Client: The target is the Kelch repeat and BTB domain-containing protein from Anaeramoeba ignava: MKRIYLNENENEKDFIIERKEKQYKFPKLILIMRSELYRGMFLSVTEDTSNKVTDYSELSNKSFQILEYWIYSNQIKKGIKITKEIINELERGIDYFQLNQTNPNLFDLLIKKFNNQNQN

The starting minibinder is: MSRFQKAALGMEDAVKDGEKYQEFFDLVIESLEGVENGLYSKKEDEEAKAFLRQALEFLLSPQ

Backbone model:
Amino acid sequence: MKRIYLNENENEKDFIIERKEKQYKFPKLILIMRSELYRGMFLSVTEDTSNKVTDYSELSNKSFQILEYWIYSNQIKKGIKITKEIINELERGIDYFQLNQTNPNLFDLLIKKFNNQNQN
Amino acid sequence: MSRFQKAALGMEDAVKDGEKYQEFFDLVIESLEGVENGLYSKKEDEEAKAFLRQALEFLLSPQ
């Protein structure tokens, strides 16, 4: 049986996404459910498969932090200012990570929050 | 039957229906938080862990 189950004793966040600024820890299961990119990677398990991967998405740190929160919550964190640049980056991120559609999806949430900020 | 066992039995249907998929995802998140933070009785903890293992096995099986 491959070591991709939540059988680890002390930490349910068993996978690391390494970025330039820091390492982000996630449960493999959540990445599988959100991202066909990561699901495909985990289906290709070999002896060389590690619990860590380098993120090549080229998202800014802020855009990736918004994505991290959304992965867990289906929400954009309150108090975050959404800019056109963030929307454009995360639109590319949706394609890059092959994020599964929800209703409302991440793009819909970004547009709604951006529009609401401009009315205030 | 527990809600964890019911969710495990419903996984095949859940991946075909966006609303059921959202419910499945929400239980996965709840289960991970409950196990990590020690929020469950011993019985519930075992059931939640079994559900999480079954979910992982299902999602990584050939479809």

Consultant: Every structure and binding outcome here comes from computation, not measurement.

Client: What does Ala55Arg do to the binder?

Consultant: It is predicted to be very harmful. Ala55, in helix 3, rests against target Leu29, and the mutant finds no reliable binding position. A charged side chain probably suits that greasy spot poorly.

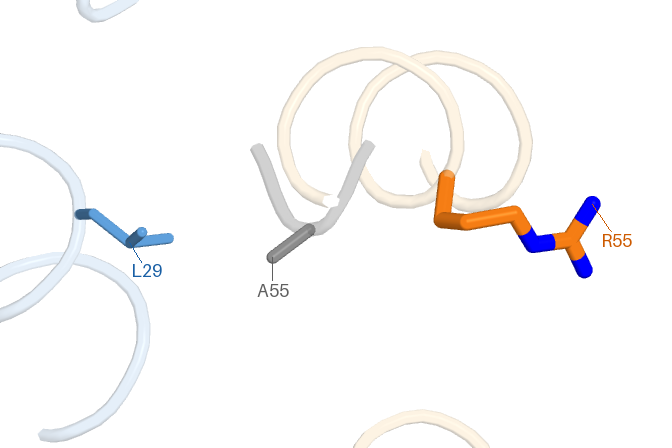
Ala55Arg overlaid on the earlier pose beside target Leu29, with the old side chain gray, the new orange and target residues blue. Here and below, any dashes link polar atoms that lie close in one sampled model; the text goes by what most predictions agree on, which may be fewer bonds.

Client: What about Leu32Val+Leu60Gln?

Consultant: Computed binding drops sharply. In helix 2, Leu32 touches target Leu6, Pro27 and Ile30, while Leu60 in helix 3 meets target Ile32, Phe42 and Leu43. Shortening one and making the other polar leaves no dependable pose, though either edit could be responsible.

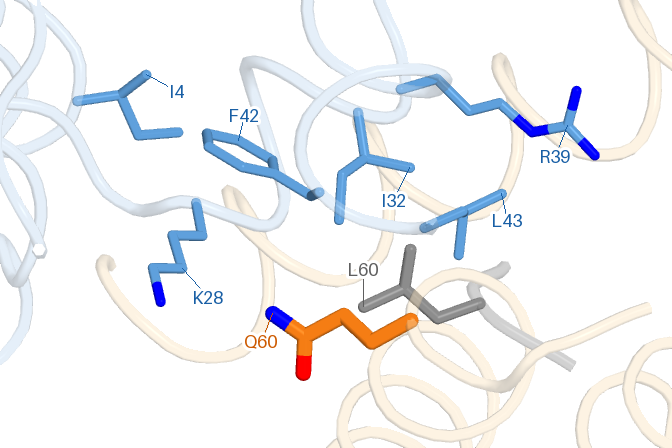
Leu60Gln with target Ile32, Phe42 and Leu43.

Client: And Tyr21Phe+Leu32Lys?

Consultant: The modelled interaction gets much weaker, with no trustworthy placement. Phenylalanine lacks the hydroxyl that presumably makes Tyr21's hydrogen bond to the target Met33 backbone, and lysine brings charge to Leu32's nonpolar patch. Both are plausible costs.

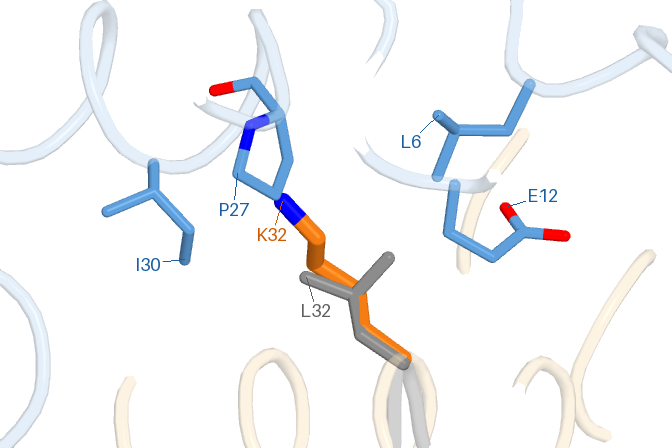
Leu32Lys overlaid on the earlier pose near target Leu6, Pro27 and Ile30.

Client: How does Glu36Phe fare?

Consultant: Computed binding falls steeply. Glu36, in helix 2, lies against target Glu12, whereas phenylalanine finds no lasting partner. The binder shifts, and its Leu60 loses target Leu43. This polar loop may be a poor match for an aromatic ring.

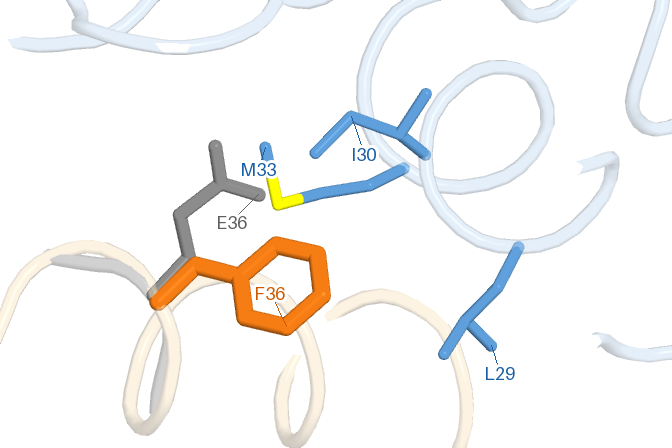
Glu36Phe, with the old binder overlaid on the new pose, and target Leu29, Ile30 and Met33.

Client: What happens with Phe24Tyr+Ile29Phe?

Consultant: This helix 2 pair is predicted to be very harmful. Tyr24 keeps phenylalanine's contact with target Met33. Ile29 touches target Ile30 and Tyr72, but Phe29 retains only Tyr72. That lost packing may matter, although neither edit is tested alone.

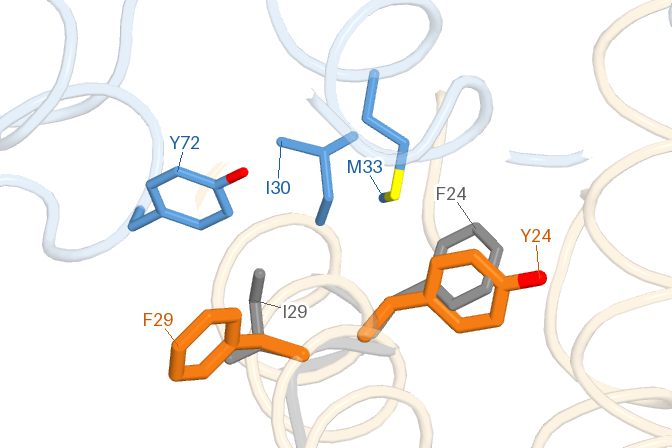
Phe24Tyr+Ile29Phe with target Ile30, Met33 and Tyr72.

Client: Leu52Pro?

Consultant: It is predicted to be harmless, though the current lead stays. Leu52 contacts target Leu6, while proline, which tends to disturb helices, only grazes target Leu29. The pose shifts: binder Glu33 gains a salt bridge to target Arg3, while binder Gln22 and Leu32 lose contacts. These changes may cancel out.

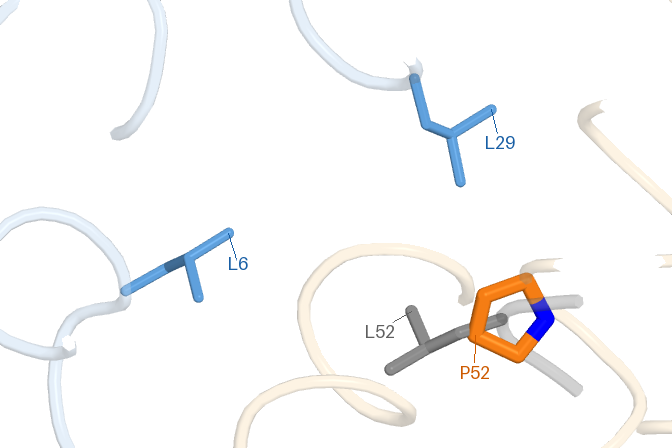
Leu52Pro with target Leu6 and Leu29.

Client: What of Glu57Trp?

Consultant: The modelled interaction becomes far weaker. Neither side chain at this helix 3 position holds a steady target contact, so local contacts don't explain it. The binder moves, losing Gln22's hydrogen bond to target Asn74 and Phe25's packing against target Ile30.

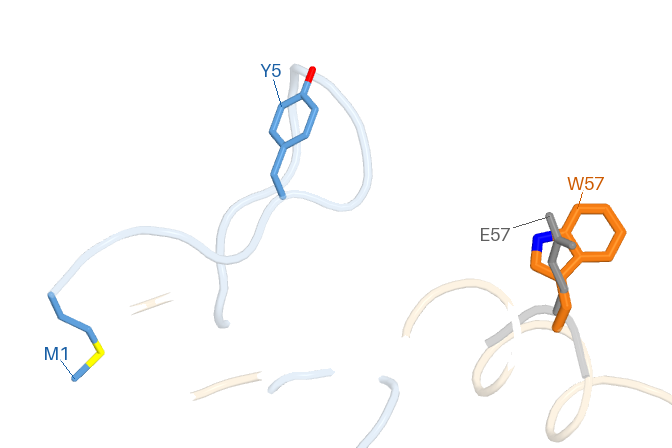
Glu57Trp with target Met1 and Tyr5.

Client: How about Phe24Trp+Leu32Tyr?

Consultant: Computed binding goes down a long way, and no convincing pose emerges. Larger rings may crowd target Met33 at binder position 24, or target Leu6, Pro27 and Ile30 at position 32. The pair cannot tell us which.

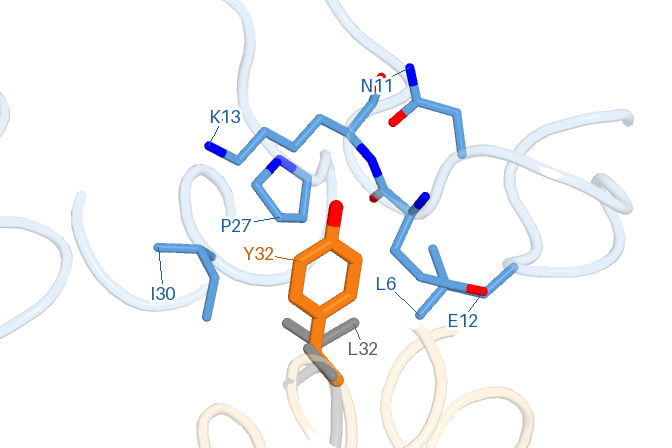
Leu32Tyr overlaid on the earlier pose near target Leu6, Pro27 and Ile30.

Client: And Gly10Asn+Leu56Lys?

Consultant: This mutant is predicted to be helpful and becomes the current lead. Position 56 trades packing against target Leu29 for a salt bridge with target Asp14. Binder Ile29 also gains target Ile4, and binder Glu36 hydrogen-bonds to the target Glu12 backbone. The new charge pair is a tempting explanation, but Asn10 in helix 1 could contribute despite having no steady target contact.

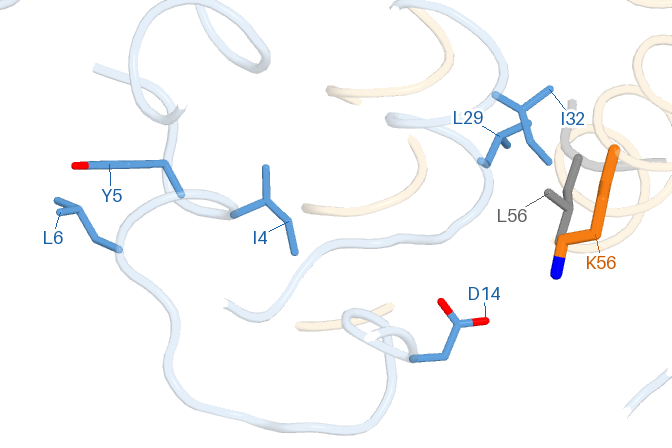
Leu56Lys with target Asp14 and Leu29.

Client: What does Glu33Asp+Glu36Tyr do to that lead?

Consultant: The modelled interaction weakens greatly. Glu33 leaves target Lys2 and Arg3, with Asp33 forming a salt bridge to target Arg34 in a different pose. Tyr36 lands on target Ile30 and Tyr72, giving up glutamate's hydrogen bonds to target Asn7 and Glu12. Those polar links may help hold the binder's orientation.

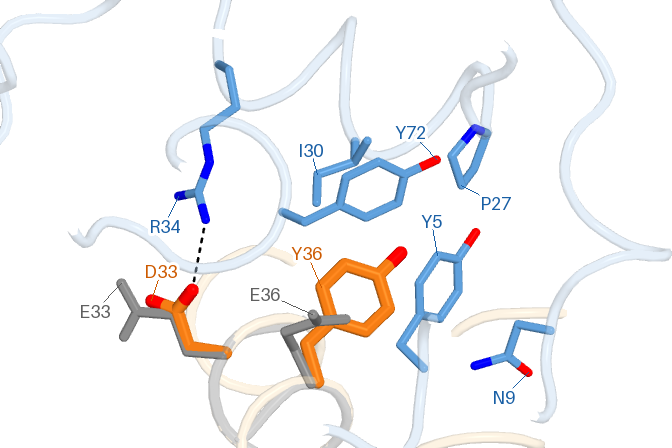
Glu33Asp+Glu36Tyr, with the old binder overlaid on the new pose, and target Ile30, Arg34 and Tyr72.

Client: Phe24Met?

Consultant: Computed binding goes up, and this becomes the current lead. Both side chains lie against target Met33, and binder Glu36 even loses target Asn9, so the contacts don't explain the gain. Flexible methionine may simply fit more comfortably than a rigid ring.

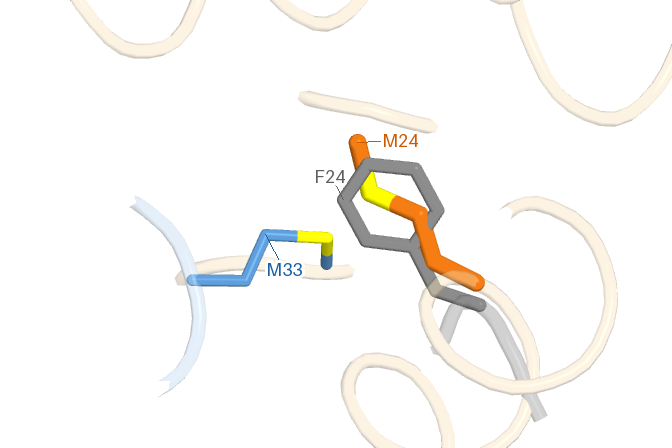
Phe24Met with target Met33.

Client: How does Ala55Leu+Leu59Glu compare?

Consultant: It is predicted to be harmful. Leu55 reaches target Met33 as well as Leu29. Glu59 keeps target Ile32 and the backbone hydrogen bond to target Arg39, adding a salt bridge there, but loses Met33. Binder Tyr21 also loses its hydrogen bond. The new contacts apparently fail to repay the losses.

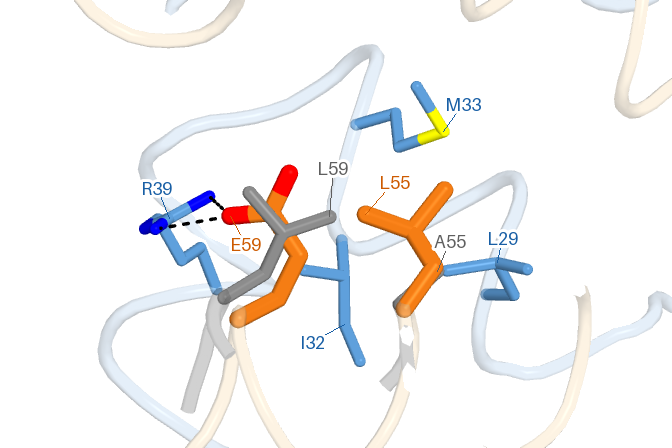
Ala55Leu+Leu59Glu with target Leu29, Ile32, Met33 and Arg39.

Client: What about Tyr21Met?

Consultant: The modelled interaction gets weaker. Tyr21, in helix 2, both leans on target Met33 and hydrogen-bonds to its backbone. Methionine merely brushes it and has no hydroxyl, suggesting that the ring, the bond or both are useful.

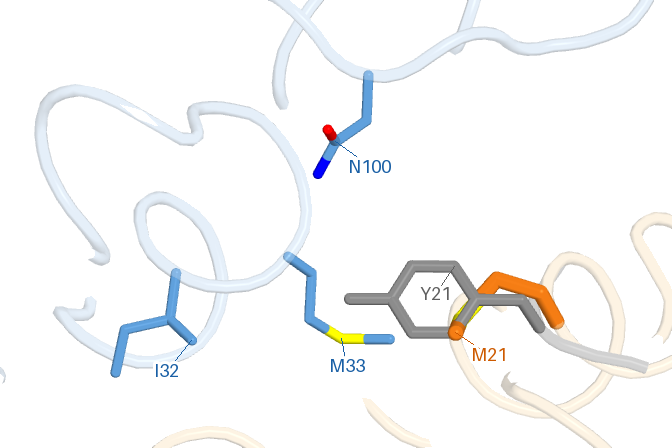
Tyr21Met with target Ile32, Met33 and Asn100.

Client: And Arg53Glu+Leu59Ile?

Consultant: Computed binding drops heavily. Position 53 has no stable target contact with either charge. Ile59 keeps target Ile32 and Arg39 but loses Met33, and binder Leu60 loses target Phe42. Isoleucine's branching near the backbone may spoil the fit, though the charge reversal could also matter.

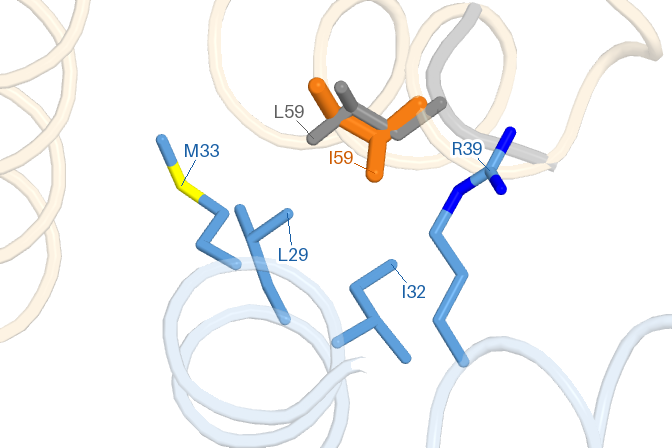
Leu59Ile with target Ile32, Met33 and Arg39.

Client: Val35Lys?

Consultant: The edit is predicted to be harmless, and is not carried forward. Val35, in helix 2, only skims target Glu12, while lysine forms a salt bridge with it. Such pairs often yield little, since both charges must give up contact with water.

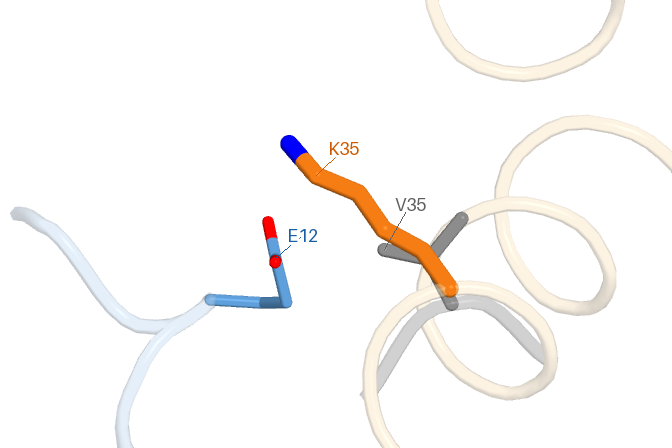
Val35Lys with target Glu12.

Client: What comes of Tyr21Met+Glu33Asp?

Consultant: Computed binding goes down. Met21 again makes little contact with target Met33. The shorter Asp33 touches target Arg3 but loses glutamate's hydrogen bond to that backbone and its contact with target Ile4. Tyr21Met alone is similarly harmful, so Asp33 has no clear effect of its own.

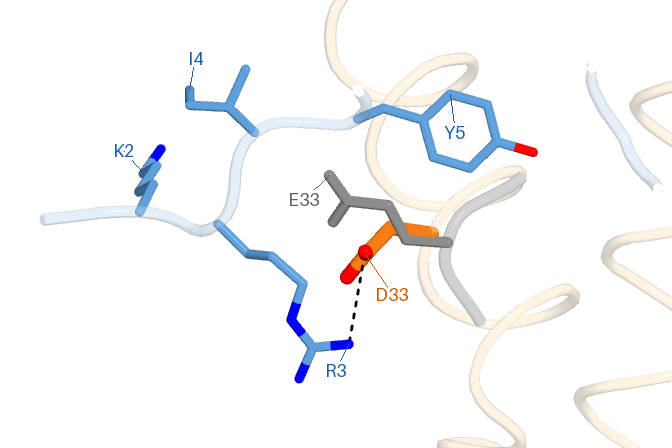
Glu33Asp with target Arg3 and Ile4.

Client: How does Ala55Trp do?

Consultant: The modelled interaction is about as strong as before, so the current lead stands. Tryptophan covers target Leu29 and Met33, and binder Leu52 and Lys56 gain packing, but binder Met24 and Leu59 lose Met33. Contacts seem to be traded. Since this much bulk fits, arginine's trouble here was probably its charge.

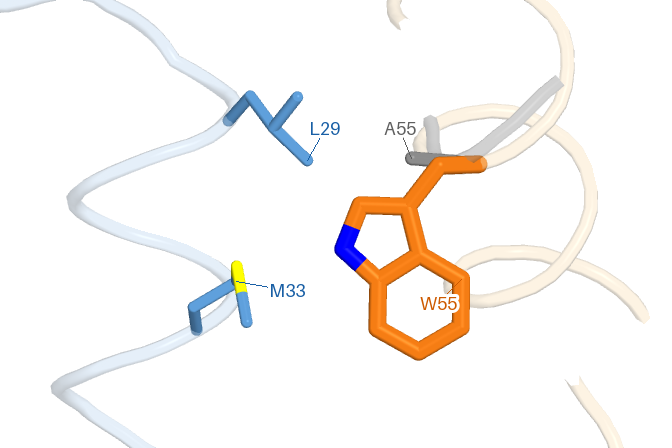
Ala55Trp with target Leu29 and Met33.

Client: And Phe25Ala?

Consultant: It is predicted to be very harmful. From helix 2, Phe25 spans target Ile30, Met33, Arg34 and Tyr72, whereas alanine scarcely reaches Met33. The pose shifts, and binder Leu60 loses target Phe42. The ring appears to be a central anchor.

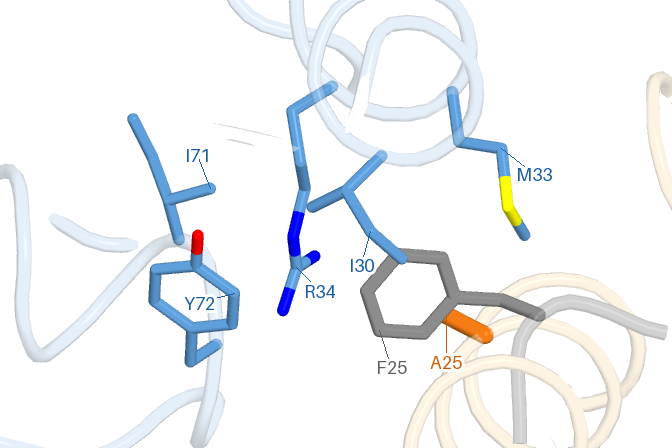
Phe25Ala with target Ile30, Met33, Arg34 and Tyr72.

Client: Which design is best overall?

Consultant: The one carrying Gly10Asn+Phe24Met+Leu56Lys, with a confidently modelled interface and far stronger predicted binding than the start: MSRFQKAALNMEDAVKDGEKYQEMFDLVIESLEGVENGLYSKKEDEEAKAFLRQAKEFLLSPQ

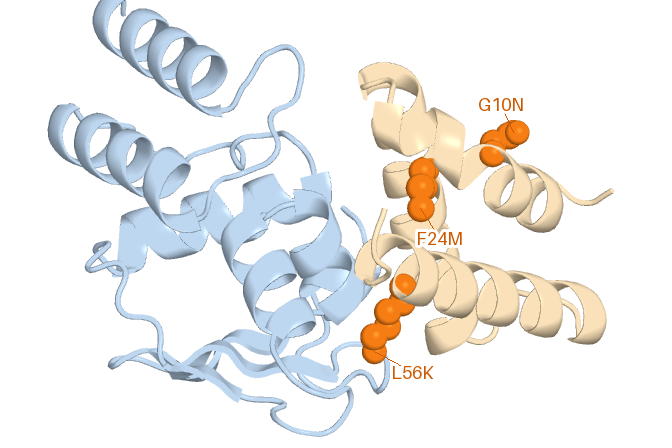
The final complex, with the target pale blue, the binder pale orange and side chains changed from the start as orange spheres.

Client: What does this target want from a binder?

Consultant: The predictions favor nonpolar packing from helices 2 and 3 around target Leu29, Ile30, Ile32 and Met33. On the binder, that means Phe25's ring, Tyr21's ring and hydroxyl, and methionine over phenylalanine at 24. Val28, Ile29, Leu32, Leu59 and Leu60 complete the surface, though the evidence for keeping them comes from contacts and paired edits. Position 55 accepts alanine or tryptophan.

Around that core, the favored design has binder Gln22, Glu33 and Glu36 making hydrogen bonds. Lys56 and Asn10 are supported only together, and in the final model Lys56 sits near target Lys28 without its Asp14 salt bridge.

The predictions argue against shrinking Phe25, replacing Tyr21 with methionine, or placing arginine at 55, an aromatic at 36 or tryptophan at 57. They also warn that an extra salt bridge need not strengthen the interaction.